The starting design was a 70-residue minibinder with three helices, set against a MarR family transcriptional regulator from Hyphomicrobium.

Target sequence: MDGIDITTTQYTVLRAASQKDGLSQQDIINATGIDRSTVSQVVQLLTRKGLLKRKRTRHDARAYAISLTEAGRDVLKKSEPIMGRIEQELVAALPATRAKTFVSNLRAIVAAFEPVET

Starting binder: SNKAEARELLEELIDLVVEVAPGVTDPAERRRLRRRLRKRVTRGLENGQSEEQILRIIADTVLQFLEEQQ

Computed backbone of the complex, before any changes:
């Protein structure tokens, strides 16, 4: 965070936007789980900061394509050592006796939401 | 039936995350964090996110919540 002028929420959106050029705002919502109004505000802010760019697509005037700028890539790269290990830090904060249960419960939860085979 | 059991496991998982979230001791803050985790994780699950992606959503949500308290 020091020397990097973005919040954790802004980092999360920026990283989601790095997955490919031309993401929709809905793609970012789906990837992050963050609500639509927050994603809209953060995308607008990051665009004002010059870290993202938006443009309407030629195929659908109602849709915007969101991409990282070179400045956005630089900020993301600088943020990665600090913010790229958050999930490991969360698990490390759990008592050791409960960490295994946490991982197994998470796995069971994810499995229960998988589509039923046809 | 599997989803009902998974929702019980999700609540237990969320309770543990809230328990270890540093500095979140006020009951109202704990309720807000719990609600936010439930909403975001459920959205991720319904969107077919992987175990790693869901773990990331959990971690991001806690950290973002802590930053908002500053």
């Amino acid at each position: 965070m020091d020397g990097i002028d973005i919040t954790t929420t802004q980092y999360t959106v920026l990283r989601a936007a790095s997955q490919k050029d031309g993401l929709s705002q809905q793609d970012i919502i789906n990837a992050t789980g963050i609500d639509r109004s927050t994603v809209s505000q953060v995308v607008q802010l990051l665009t004002r900061k010059g870290l993202l760019k938006r443009k309407r697509t030629r195929h659908d005037a109602r849709a915007y394509a969101i991409s990282l700028t070179e400045a956005g890539r630089d900020v993301l790269k600088k943020s990665e050592p600090i913010m790229g290990r958050i999930e490991q830090e969360l698990v490390a904060a759990l008592p050791a006796t409960r960490a295994k249960t946490f991982v197994s419960n998470l796995r069971a939860i994810v499995a229960a939401f998988e589509p039923v085979e046809t | 039936s599997n989803k009902a059991e998974a929702r019980e496991l999700l609540e237990e998982l969320i309770d543990l995350v809230v328990e270890v979230a540093p500095g979140v001791t006020d009951p109202a803050e704990r309720r807000r964090l719990r609600r936010r985790l439930r909403k975001r994780v459920t959205r991720g699950l319904e969107n077919g996110q992987s175990e790693e992606q869901i773990l990331r959503i959990i971690a991001d949500t806690v950290l973002q919540f802590l930053e908002e308290q500053q």

All the structures and binding outcomes here were computed, not measured.

The binder's first helix laid hydrophobic side chains against target L94, F102, L106 and I109. Its second reached the target loop at G33 and I34, while its third ran past target E87 to a polar patch around T8, T9 and T12. Each step altered the working design, meaning the best one so far, and was judged against it.

Step 1 was G44M, in helix 2, where the glycine had no steady contact with the target. The variant's predicted affinity rose above that of the starting design, and M44 was kept. The methionine rested against target A31 and T32, probably filling space that glycine left empty. Elsewhere, binder D60 gained a salt bridge to target R15.

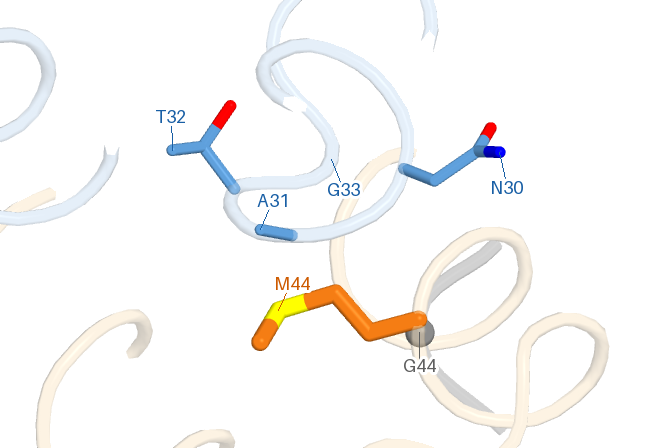
G44M beside target N30, A31, T32 and G33, with the old side chain in gray, the new one in orange and target residues in blue. These views use one predicted model apiece and draw its polar contacts as dashes; some don't hold up in repeat predictions, and the text doesn't count them.

Step 2, L63A, shortened a helix 3 leucine that touched target T8 and I86. This made for a tighter binder in the prediction, so A63 was carried forward. Alanine still reached I86, and binder Q64 moved its hydrogen bond from target T12 to T9. A bulky, greasy side chain may have been awkward beside this polar patch.

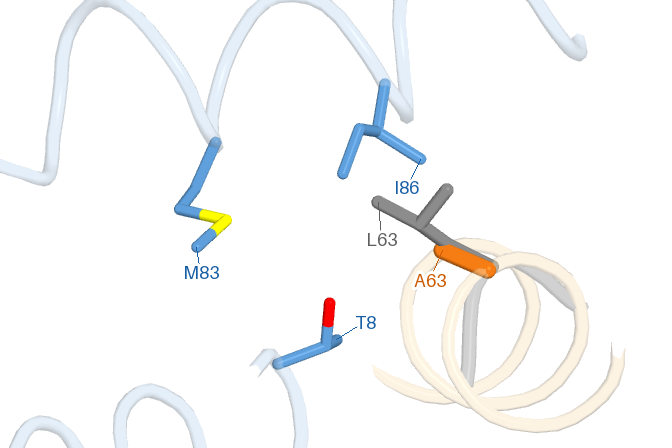
L63A with target T8, M83 and I86.

Step 3 tried L55Y in helix 3, where leucine lay against target E87, V91 and F102. The substitution weakened modelled binding and was set aside. Tyrosine touched the same residues, so the contacts offer no clear explanation.

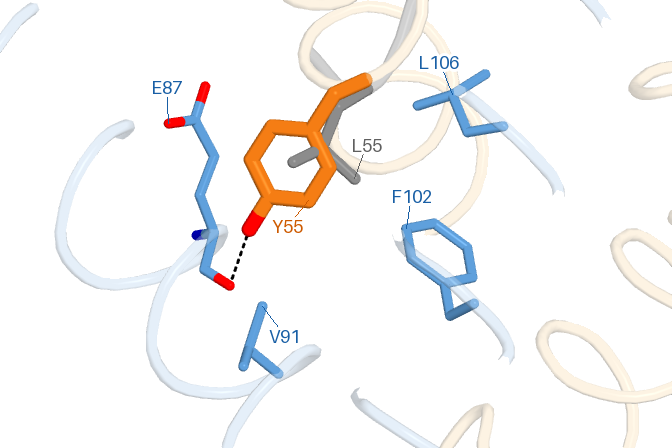
L55Y among target E87, V91, F102 and L106.

Step 4 combined L55Y+A59V+Q64E+L66R, all in helix 3. Beforehand, L55 touched target E87, V91 and F102, A59 touched E87, Q64 met T8 and hydrogen-bonded to T9, and L66 had no steady partner. Computed affinity climbed above the working design's, and all four substitutions were adopted.

Y55 now hydrogen-bonded to target E87 while staying against F102, V59 touched E87, E64 kept the bond to T9, and R66 formed a salt bridge with target E89. Since tyrosine alone had been unfavorable, its new neighbors may have accommodated it or outweighed its cost. No single substitution can take the credit.

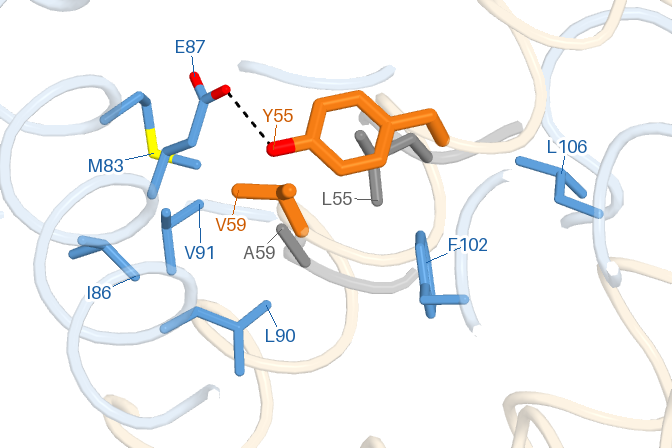
L55Y+A59V with target residues including I86, E87, L90 and F102.

Step 5, N47A, trimmed a helix 2 asparagine that leaned on target N30. The binder was predicted to be neither tighter nor looser, and N47 stayed. Alanine also touched N30, suggesting that the amide added little.

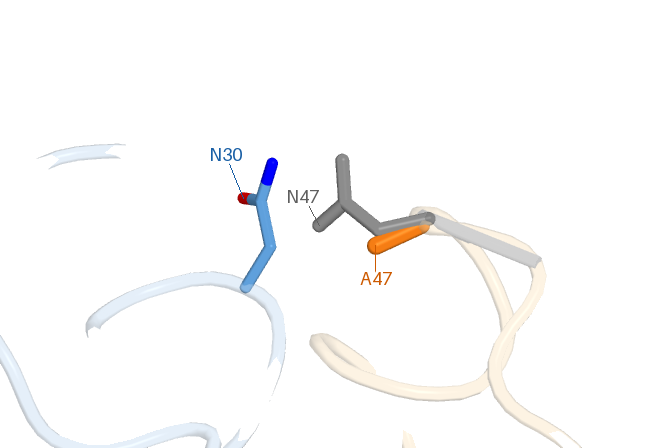
N47A next to target N30.

Step 6 made L13I+E51A+Y55K+R56Q. In helix 1, L13 touched target F102 and L106. In helix 3, E51 touched target L106 and paired with R107, Y55 met E87 and F102, and R56 formed a salt bridge with E87. Together, the substitutions left computed binding about as it was, and none was kept.

I13 lost target L106, and the salt bridges from binder positions 51 and 56 disappeared. However, K55 now paired with target E87, and binder E52 with target R107. These replacement charge pairs may have offset the losses.

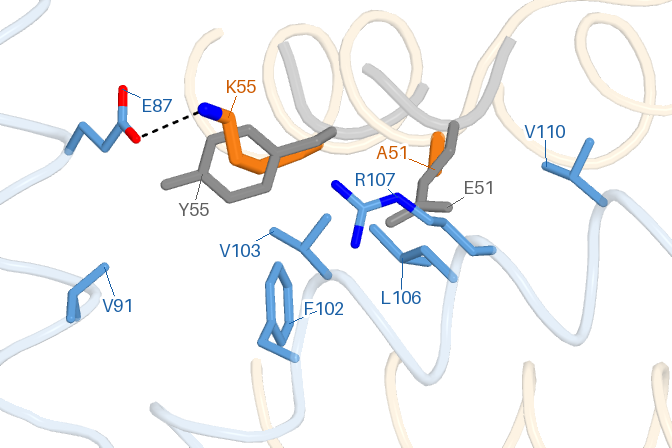
Y55K+E51A with target residues including E87, F102, L106 and R107.

Step 7 was D26V, at a binder loop residue with no lasting target contact. Predicted affinity stayed level with the working design, which retained D26. Valine found no partner either, as seems reasonable for a position away from the interface.

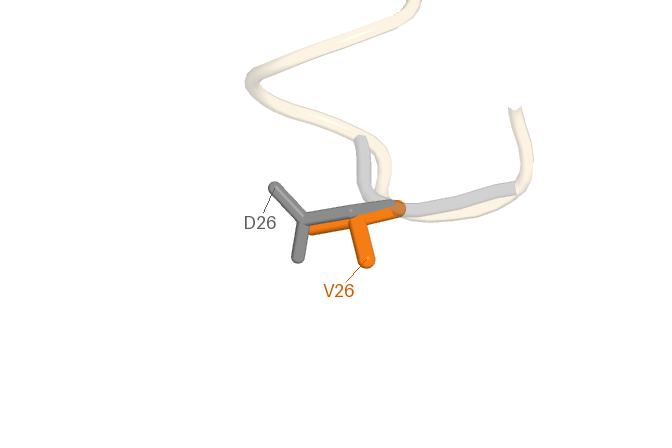
D26V, with no target residue near enough to be drawn.

Step 8, L10Y, replaced a helix 1 leucine resting on target I109. The modelled binder came out about as tight as before, and the leucine remained. Tyrosine also rested on I109, its larger ring apparently finding nothing more to grip.

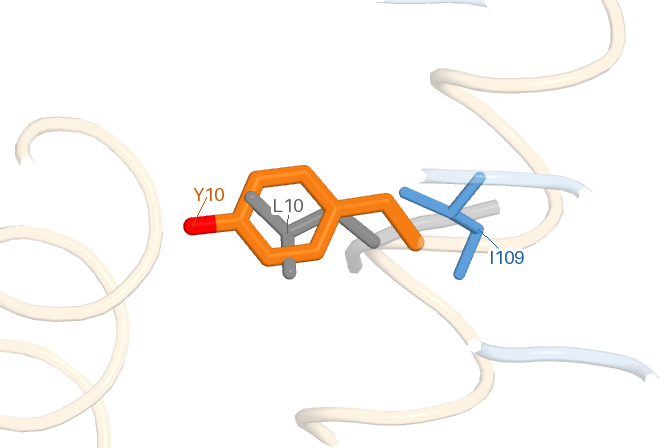
L10Y beside target I109.

Step 9 introduced L16A+I54V+V59S+E67W. In helix 1, L16 lay against target L94, R98 and F102. In helix 3, I54 touched target L106 and V59 touched E87, while E67 met T7 and hydrogen-bonded to the backbone of M1 and T8 and to the T8 side chain. The set greatly weakened predicted binding and was discarded.

A16 and S59 only grazed the target, although V54 still reached L106. W67 settled against target I86 without any of the glutamate's hydrogen bonds. Thinner packing and lost polar bonds could both have contributed, but this step cannot separate them.

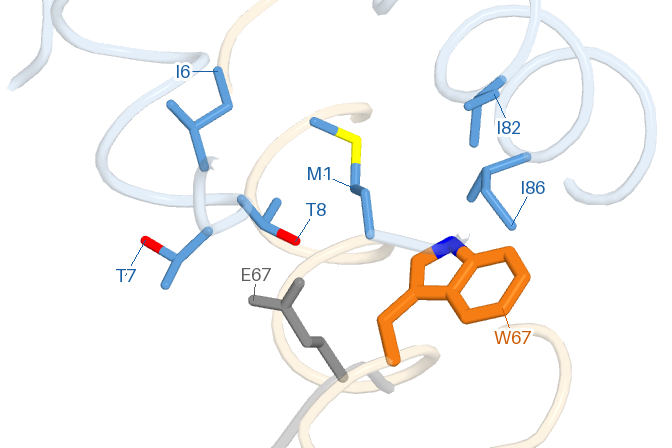
E67W with target residues including M1, T7, T8 and I86.

Step 10 tested R40T in helix 2, where arginine lay along target G33 and I34. Computed affinity sank far below the working design's, so R40 stayed. Threonine reached only G33, and binder M44 lost its contact with target A31. Arginine's length may help seat this helix against the target loop, even without a salt bridge.

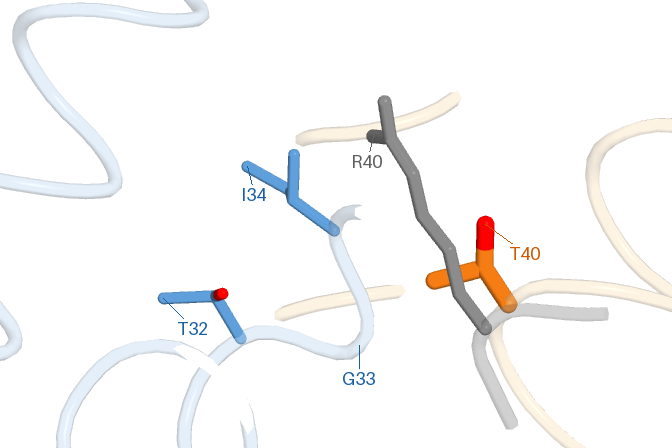
R40T alongside target T32, G33 and I34.

Step 11, R66S, replaced the helix 3 arginine paired with target E89. The prediction was for a binder of much the same strength, and R66 was retained. Serine made no steady contact, which suggests that this salt bridge was dispensable. Charge pairs often yield little when water can satisfy both partners.

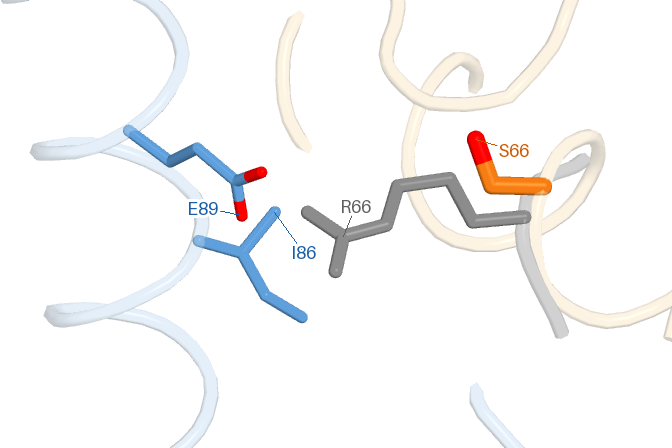
R66S near target I86 and E89.

Step 12 was R56K, at the helix 3 arginine that formed a salt bridge with target E87. The swap left modelled binding essentially unchanged and was not adopted. Lysine lost the bridge and lay against target R15. Binder Y55 and V59 still engaged E87, perhaps making the loss easy to absorb.

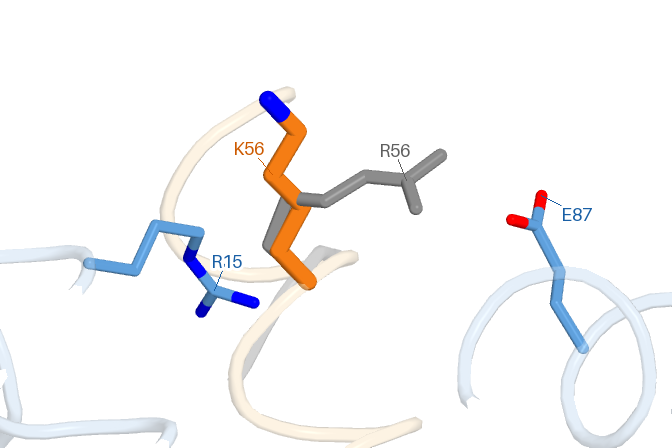
R56K with target R15 and E87.

Step 13 tried A63E, where the helix 3 alanine touched target M83 and I86. Expected affinity held level with the working design, so A63 remained. Glutamate touched target T8 and I86, as the original leucine had. Size alone therefore seems unlikely to explain step 2, and a flexible, polar side chain may suit this spot better than leucine did.

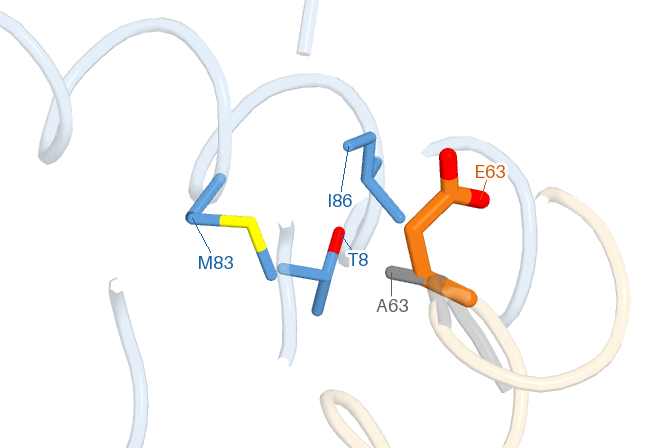
A63E among target T8, M83 and I86.

Step 14, E67H, changed the helix 3 glutamate that touched target T7 and hydrogen-bonded to M1 and T8. This gave a looser binder in the prediction, and E67 was kept. Histidine held no steady contact. A carboxylate is well suited to accepting hydrogen bonds from backbone amides and a threonine hydroxyl, so their loss is the likely cause, and may have mattered in step 9 too.

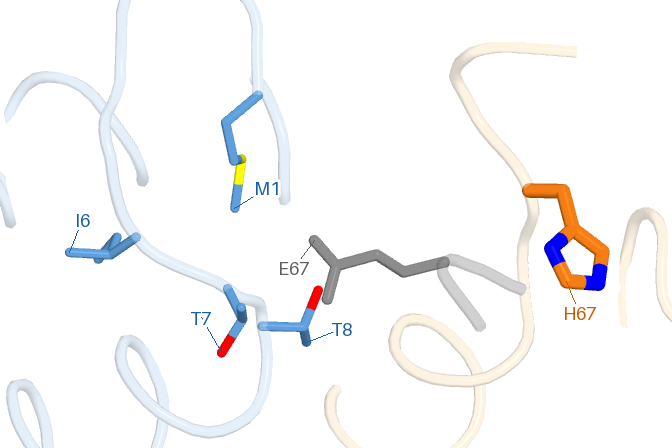
E67H near target M1, I6, T7 and T8.

Step 15 made L9A in helix 1, where leucine touched target I109. The substitution left computed binding about the same and was not carried forward. Alanine still reached I109, as did binder L10 and L45, which may explain why the extra bulk was unnecessary.

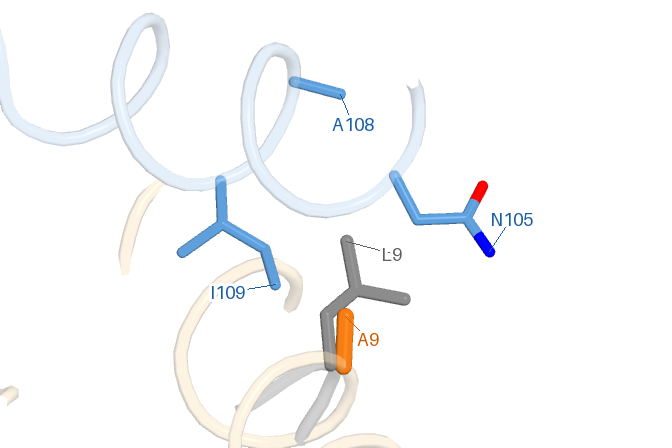
L9A with target N105, A108 and I109.

Step 16 was E12N, at a helix 1 glutamate that only brushed target N105. Predicted affinity stayed on a par with the working design, which kept E12. Asparagine had no stable partner, and there was probably little here to lose.

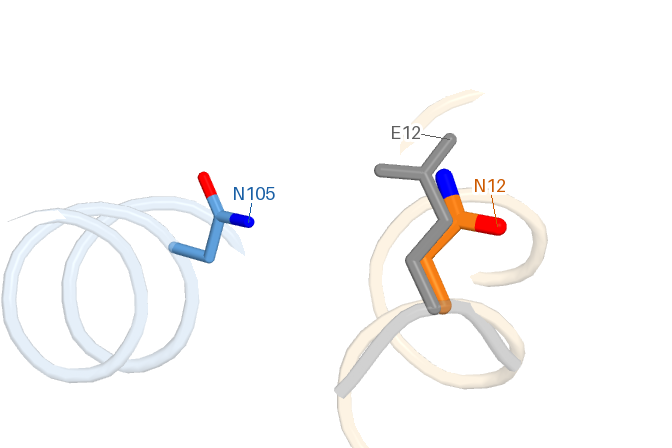
E12N beside target N105.

The best design overall was the one reached in step 4, carrying G44M+L55Y+A59V+L63A+Q64E+L66R. It was predicted to bind far better than the starting design, and its interface was modelled with confidence.

Final binder: SNKAEARELLEELIDLVVEVAPGVTDPAERRRLRRRLRKRVTRMLENGQSEEQIYRIIVDTVAEFREEQQ

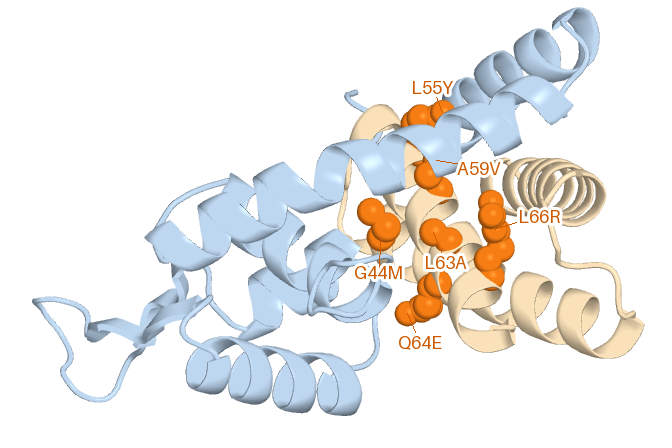
The whole final complex, with the target in pale blue, the binder in pale orange and the side chains that differ from the start as orange spheres.

Against this target, the predictions favor a binder that covers target A31 through I34 with long side chains: methionine over glycine at binder position 44, and arginine over threonine at 40. They also favor glutamate at 67, where it can hydrogen-bond to target M1 and T8. At nearby binder position 63, alanine did better than leucine, and glutamate did about as well as alanine. These preferences have the clearest support, since each was tested by a single substitution.

The favored design also keeps hydrophobic helix 1 residues against target L94, F102 and L106, and places binder Y55 and V59 against target E87. That tyrosine is best taken with its step 4 companions, since it lowered predicted affinity alone. Binder positions 9, 10, 12, 26 and 47 tolerated the substitutions tried, and the salt bridges from 56 and 66 could each be given up. The predictions argue against shortening R40, stripping E67 of its hydrogen bonds, or combining that loss with smaller side chains at 16, 54 and 59.